Designing a nanobody against an ASCH domain protein

The target is an ASCH domain-containing protein from Candidatus Pacearchaeota, possibly a single domain of it. Its binding site spans strands and loops that mix charged and hydrophobic side chains.

Target sequence: MKIKSSKPIGKIVKGDKMKVNGKELVVDAHYVFEDYKTTKEMLIELYDPKAKEDAGDFQLRYFDDQVEDTIKFYELKVIVYEDVEIKSLEW

Starting nanobody sequence: QLQLVESGGGLVQAGGSMRLSCAASGSISTLRMGWHRQAPGKQRELVAAIALDNTYYDDSVKGRFTISRDNTKNTVYLQMNSLKVEDTAVYYCARMRLIRGEWEYYWGQGTQVTVSS

In silico complex, binder last:
């Protein structure tokens, strides 16, 4: 997995851009999904601004104490977010 | 304002087949569409959904029901085979959107399906 960052992932906010596997996505939200005291599972909601209507909905999820080891990428298929292998990630 | 009108419901014997139709007032080709049902005294539940070329089915209907659409007619179908009395419900067509982690639904009026033994 190739990672290229311009700032700490925790500083990503709504309106920022991220590139995952070469696809340019826009951040819609970034929040704590689950708080485990010693770590937090964070969720970034992403959309493809070029996608038609109900397509182009994605998520990144990571644990904030081990970002590179735990970050996962998901695509909303019909009603379920499904895991997608990360080959490259840039912000 | 997408309007959805269901049709094709009625009375059918157990083991029989029925096809429901959902006519939309506009294009559905890029929309996430679904069929839900509500049996008496129960909550409305998702039965099947379609988005682009992908489909989803509840385990209770897999292998018996088929969701499909005809984008030229702006119509979604639910083909129901091997019907059981437990399939008796009002069936609703819906457009489904996921907004900030919560599903939003735009419903049709529903069509009654009654399966008799």
């Amino acid at each position: 997995m190739k990672i290229k960052s311009s700032k700490p992932i925790g500083k990503i906010v709504k309106g920022d851009k991220m590139k995952v596997n070469g696809k340019e996505l826009v951040v819609d939200a970034h929040y704590v999904f689950e708080d485990y005291k010693t770590t937090k599972e964070m969720l970034i909601e992403l959309y493809d601004p070029k996608a038609k209507e109900d397509a182009g909905d994605f998520q990144l999820r990571y644990f904030d104490d081990q970002v590179e080891d735990t970050i996962k990428f998901y695509e909303l298929k019909v009603i379920v977010y499904e895991d997608v292998e990360i080959k490259s990630l840039e912000w | 304002q997408l309007q959805l009108v269901e049709s094709g419901g009625g009375l059918v014997q157990a083991g029989g087949s029925m096809r429901l139709s959902c006519a939309a007032s506009g294009s559905i080709s890029t929309l996430r569409m679904g069929w839900h049902r509500q049996a008496p005294g129960k909550q409305r539940e998702l039965v099947a959904a379609i988005a682009l070329d992908n489909t989803y089915y509840d385990d209770s209907v897999k292998g018996r029901f088929t969701i499909s659409r005809d984008n030229t007619k702006n119509t979604v179908y639910l083909q129901m085979n091997s019907l059981k009395v437990e399939d008796t419900a009002v069936y609703y067509c819906a457009r489904m959107r996921l907004i900030r982690g919560e599903w939003e639904y735009y419903w049709g009026q529903g069509t009654q399906v009654t399966v008799s033994s």

All structures and shifts in binding here come from computation, not experiment. Numbering is sequential along each chain and follows no antibody scheme. Target residues are identified as such, and all others belong to the nanobody. Each step modifies the baseline, the best design so far, and is compared with it.

1. What happens with R32E and A51L? Arg32 in CDR1 hydrogen-bonds with target Asp54 and the backbone of target Val78, while Ala51 in CDR2 rests against that valine. The pair is predicted to weaken binding greatly, leaving no reliable bound structure. Glutamate probably forfeits arginine's side-chain bonds and repels the aspartate, though this step cannot separate the two substitutions.

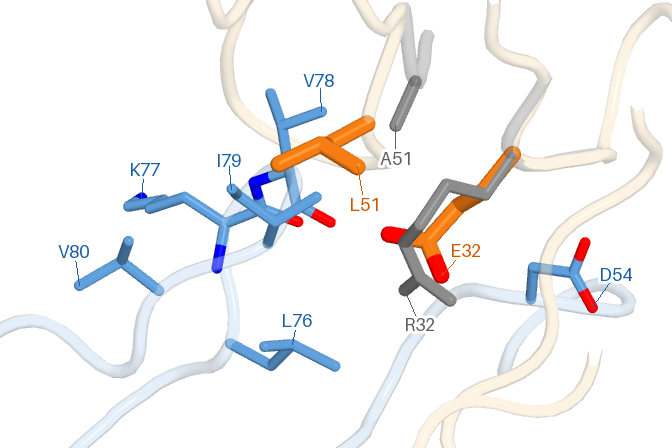
R32E and A51L overlaid on the baseline pose near target Asp54 and Val78, with old side chains gray, new ones orange and target residues blue. Each close-up shows one of several predicted models, with close polar atoms joined by dashes; the text goes by what most predictions agree on, which may be fewer bonds.

2. How do L31F and R32S fare, given that Leu31 lies against target Glu53 and Arg32 links target Asp54 and Val78? They are predicted to be severely damaging. The model cannot place the nanobody with confidence, perhaps because serine is too short to bridge the two target loops.

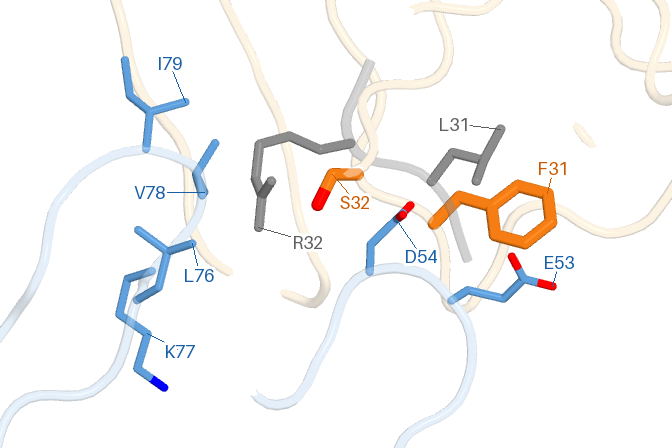
L31F and R32S beside target Glu53, Asp54 and Val78.

3. What if R32V replaces that bridging arginine while N54F changes a CDR2 asparagine that grazes target Val78? Predicted binding weakens sharply, and no dependable complex emerges. Valine's side chain cannot donate hydrogen bonds, a likely part of the cost.

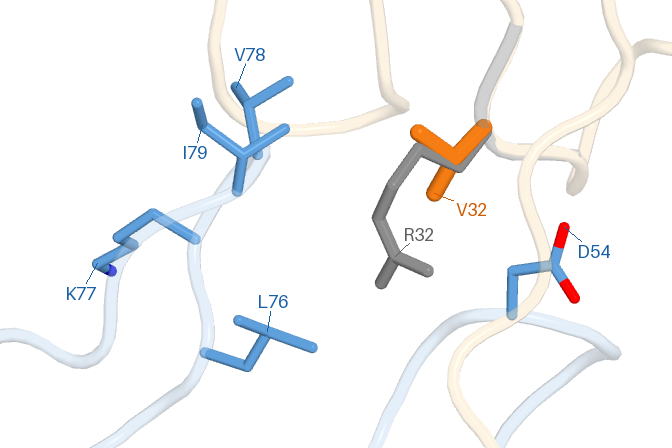
R32V overlaid on the baseline pose near target Asp54 and Val78.

4. Ala49 in CDR2 brushes target Val78 and Ile79, and Met96 in CDR3 brushes target Asp54 and Ile79. What do A49Y and M96R do? They are predicted to be highly damaging, and the binding geometry becomes uncertain. Even lightly touching positions may lack room for a ring or a charge.

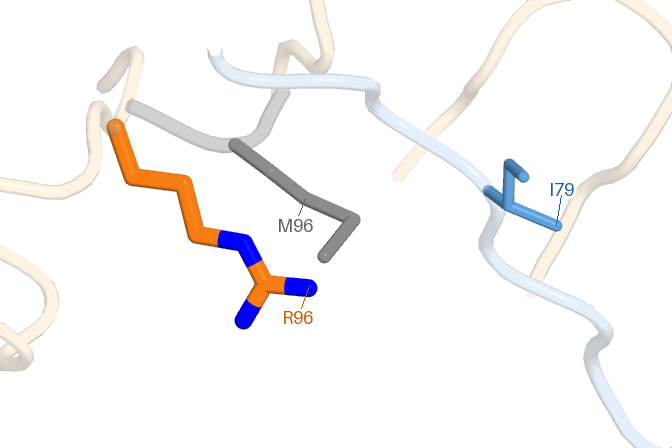
M96R beside target Ile79.

5. In CDR3, Arg95 forms salt bridges with target Glu53 and Asp54, and Trp103 leans on target Ile79. What follows from R95H and W103V? A large weakening is predicted, with no trustworthy pose. The shorter, mostly neutral histidine probably loses the bridges, while valine offers much less surface than tryptophan.

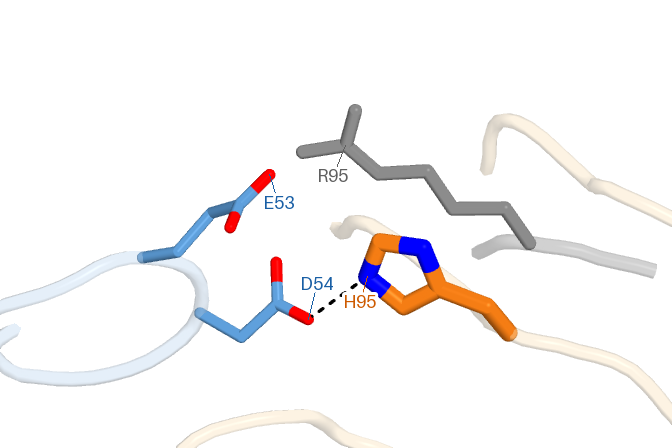
R95H facing target Glu53 and Asp54.

6. What about R32L and A49G, which replace the arginine bonded to target Asp54 and Val78 and the alanine skimming target Val78 and Ile79? Binding is predicted to weaken greatly, and the placement is unreliable. Leucine keeps some hydrocarbon bulk, which suggests that bulk cannot stand in for arginine's polar tip, although glycine may also loosen CDR2.

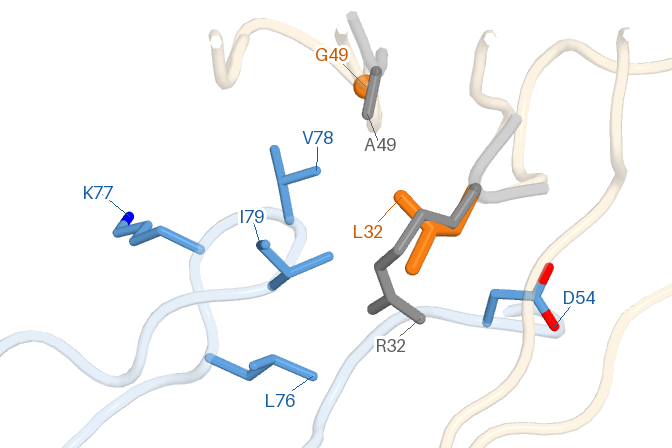
R32L and A49G near target Asp54, Val78 and Ile79.

7. Ala49 and Ile50 both make glancing contact with target Val78. How does the design respond to A49L and I50Y? The pair is predicted to be damaging, though less so than the earlier ones. No convincing complex is available to explain it, but the larger side chains may distort CDR2.

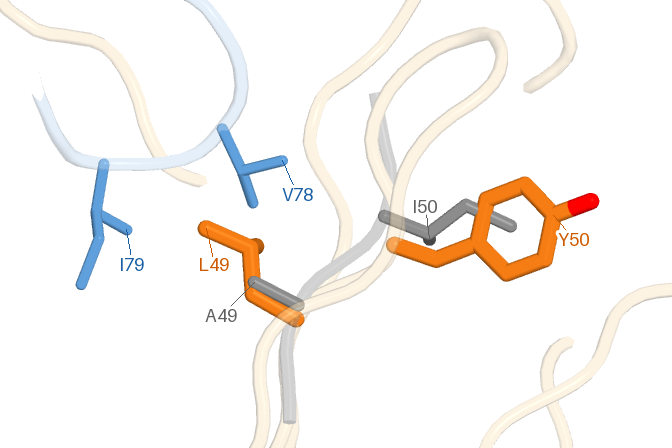
A49L and I50Y beside target Val78 and Ile79.

8. Thr30 rests on target Lys52 and shares a backbone hydrogen bond with target Asp54, while Leu31 meets target Glu53. What do T30V and L31I change? They are predicted to be tolerated, with binding about level, and are not kept. Val30 retains both contacts and adds target Glu53, and Ile31 touches target Glu53 and Asp54. Similar sizes probably let the backbone stay in place.

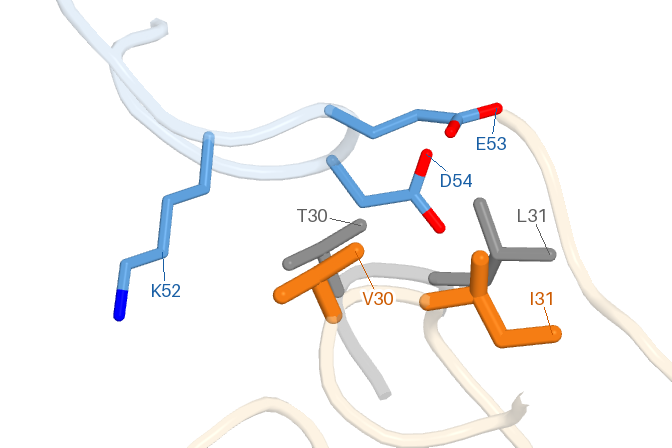
T30V and L31I along target Lys52, Glu53 and Asp54.

9. What is the effect of R95S and L98W, where Arg95 pairs with target Glu53 and Asp54 and Leu98 nestles against target Leu76 and Tyr81? Weaker binding is predicted, without a settled pose. Lost salt bridges, crowding by tryptophan or both could be responsible.

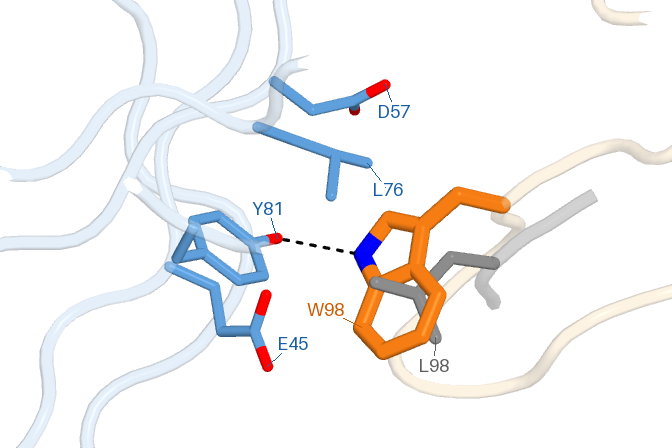
L98W among target Glu45, Asp57, Leu76 and Tyr81.

10. Leu52 in CDR2 only grazes target Ala55, while Leu98 in CDR3 sits against target Leu76 and Tyr81. What comes of L52G and L98I? They are predicted to strengthen binding, and both enter the baseline. Gly52 has no lasting target contact, Ile98 lightly touches target Asp57, Leu76 and Tyr81, and Arg32 gains packing against target Leu76. Since the substituted residues touch less than before, the benefit may be indirect, through how the loops settle.

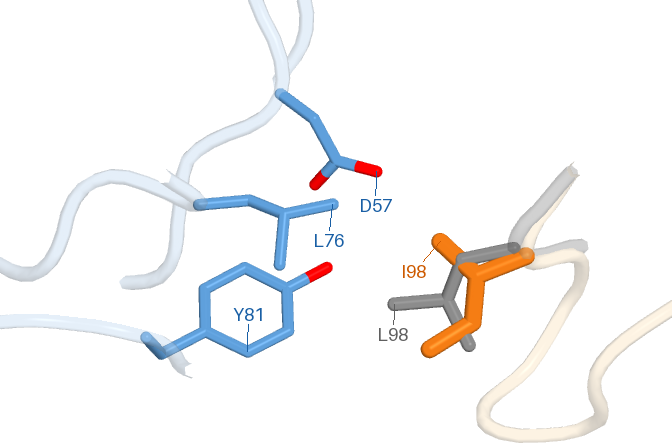
L98I near target Asp57, Leu76 and Tyr81.

11. How do N54I and W103Y compare, when Asn54 skims target Lys77 and Val78 and Trp103 covers target Ile79? They are predicted to be very damaging, and the complex is no longer well defined. Tyrosine may not match tryptophan's broad ring, or isoleucine may strain the CDR2 turn.

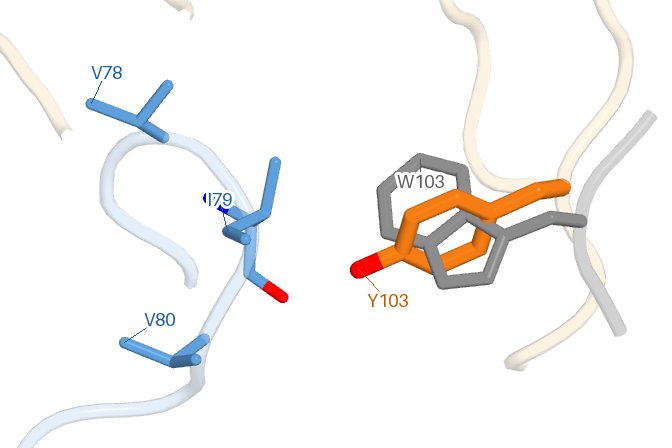
W103Y beside target Val78, Ile79 and Val80.

12. Asn54 lies at the edge of target Lys77 and Val78, and Arg97 in CDR3 just reaches target Asp54. What do N54H and R97Y bring? Predicted binding weakens steeply, with no credible pose. Such faint contacts do not explain the loss, so loop shape or charge may matter.

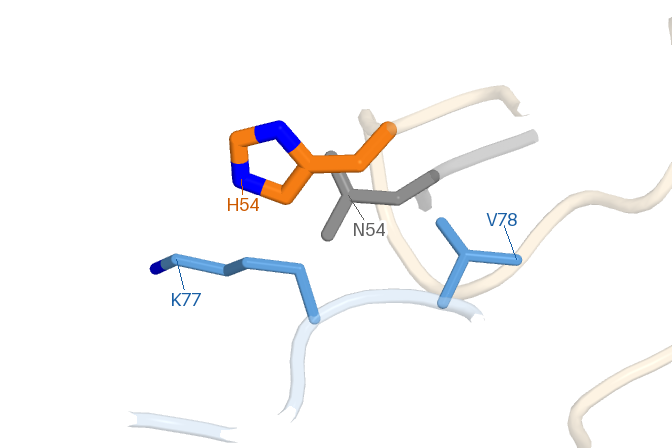
N54H near target Lys77 and Val78.

13. Ala51 presses on target Val78, which Thr55 only brushes. What happens with A51E and T55I? Predicted binding is essentially unchanged, so the baseline stays. Glu51 hydrogen-bonds to the backbone of target Val78, Arg97 gains a salt bridge with target Asp54, and Arg32 shifts its packing from target Leu76 to Val78. These gains may just offset the cost of confining a charged glutamate.

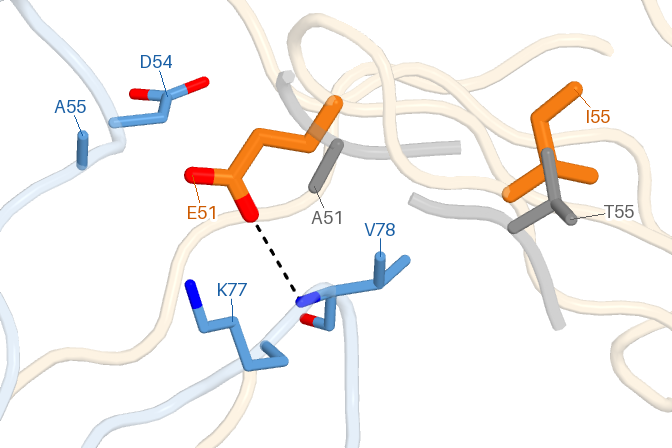
A51E and T55I near target Asp54, Lys77 and Val78.

14. Arg32 now lies against target Leu76 as well as bonding to target Asp54 and Val78, and Met96 grazes target Asp54 and Ile79. What of R32F and M96R? The combination is predicted to be severely damaging and yields no reliable structure. Phenylalanine cannot supply arginine's side-chain bonds, and an arginine at 96 apparently does not compensate.

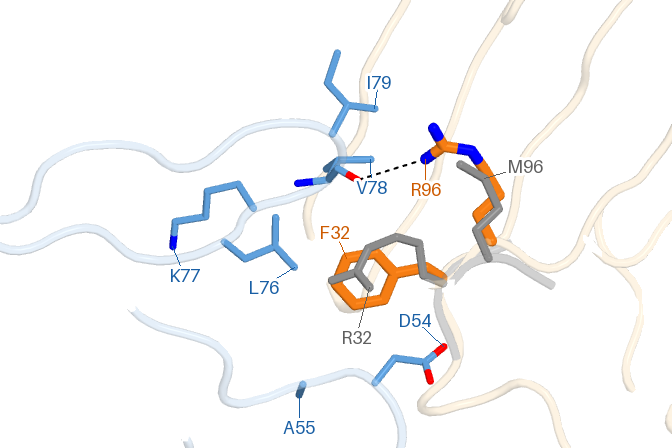
R32F and M96R near target Asp54, Leu76, Val78 and Ile79.

15. Leu31 rests against target Glu53, whereas Glu104 in CDR3 has no persistent target contact. What do L31K and E104Y do? They are predicted to be advantageous, and both are carried forward. Lys31 keeps the packing and adds a salt bridge to target Glu53, which also gains a hydrogen bond from Thr30. Charge pairing is the likeliest reason, though Tyr104 may contribute indirectly.

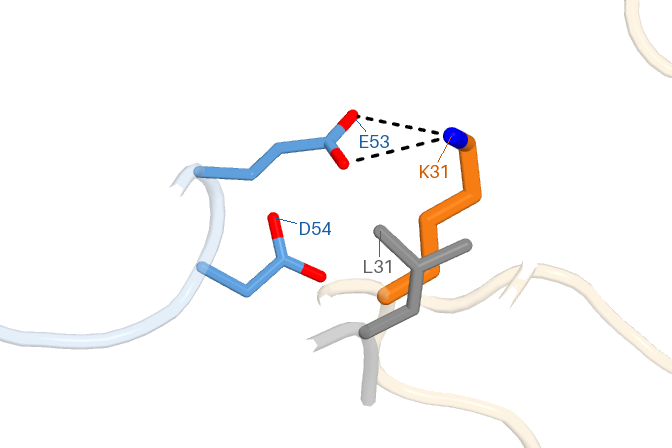
L31K facing target Glu53 and Asp54.

16. What does A51L do alone, replacing the alanine against target Val78? It is predicted to strengthen binding and joins the baseline. Leu51 lies against target Asp54, and Arg100 in CDR3 gains a hydrogen bond to the backbone of target Asp28. Leucine may fill spare room between the target loops. This points to R32E as the problem in step 1, although the baseline has since changed.

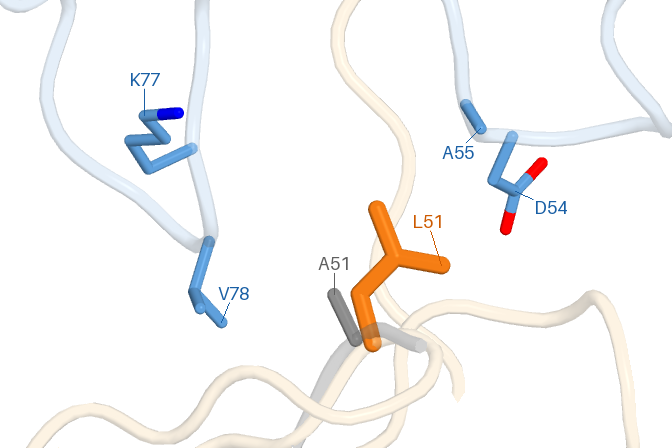
A51L near target Asp54, Ala55, Lys77 and Val78.

17. With Leu51 against target Asp54, how does L51K fare? Binding is predicted to weaken greatly, so leucine stays. Lys51 keeps that contact and hydrogen-bonds to the backbones of target Leu76 and Lys77, but forms no salt bridge. Meanwhile Arg100 loses its hydrogen bond to target Asp28 and its bridges to target Asp28 and Glu45. Lysine may shift the nanobody, gaining local bonds at the expense of distant ones.

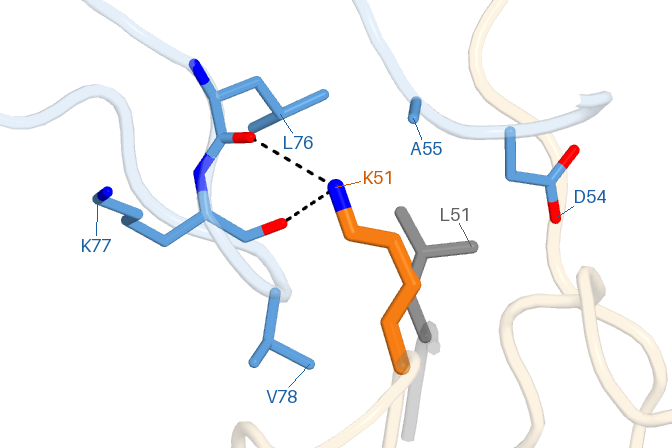
L51K near target Asp54, Leu76 and Lys77.

18. Arg100 pairs with target Asp28 and Glu45 and rests on target Ala29, but sits near the like charge of target Lys14. What does R100S do? It is predicted to be damaging and is not kept. Ser100 merely brushes target Glu45. The lost salt bridges seem to outweigh both any relief from repulsion and the new packing of Arg32 on target Val78 and Ile98 on target Leu76.

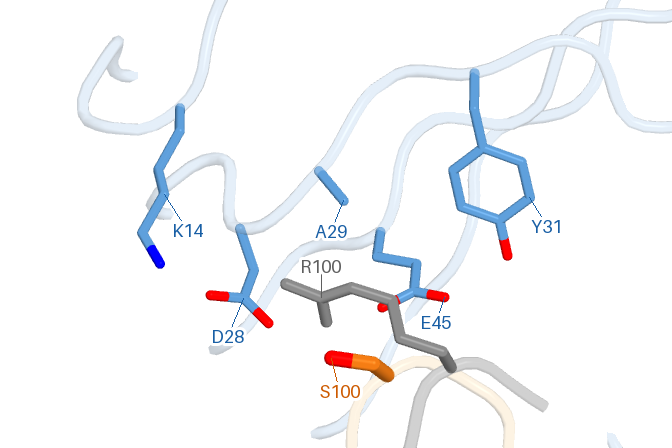
R100S among target Lys14, Asp28, Ala29 and Glu45.

The best design is the baseline from step 16, carrying L31K, A51L, L52G, L98I and E104Y. It is predicted to bind far more strongly than the starting nanobody, through a confidently modelled interface.

Final sequence: QLQLVESGGGLVQAGGSMRLSCAASGSISTKRMGWHRQAPGKQRELVAAILGDNTYYDDSVKGRFTISRDNTKNTVYLQMNSLKVEDTAVYYCARMRIIRGEWYYYWGQGTQVTVSS

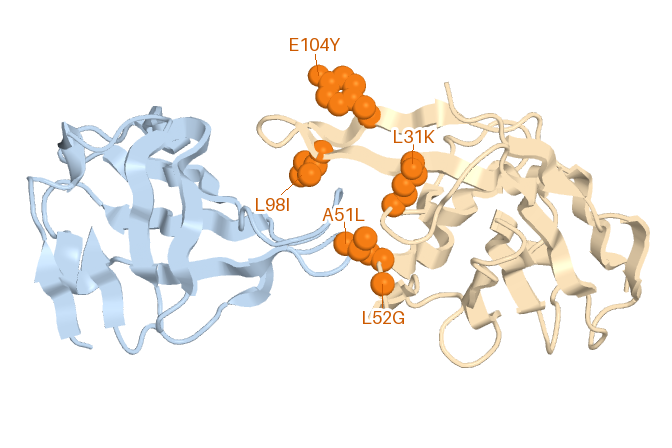
The final complex, with the target pale blue, the nanobody pale orange and side chains that differ from the start as orange spheres.

The predictions favor long, positive side chains facing this target's acids: Lys31 at target Glu53, Arg95 at target Glu53 and Asp54, and Arg100 at target Asp28 and Glu45. Arg32 ties target Asp54 to the backbone of target Val78. Every variant lacking Arg32 or Arg95 fares worse, although each carries a second substitution. Position 30 bonds through its backbone and accepts threonine or valine.

The favored hydrophobic contacts are Leu46, Tyr56 and Trp103 around target Ile79, and leucine does best of the residues tried at 51. Gly52 and Ile98 are supported only as a pair. The predictions argue against lysine at 51 and serine at 100 and, less directly, against bulkier residues at 49 or 54, arginine at 96 and smaller ones at 103.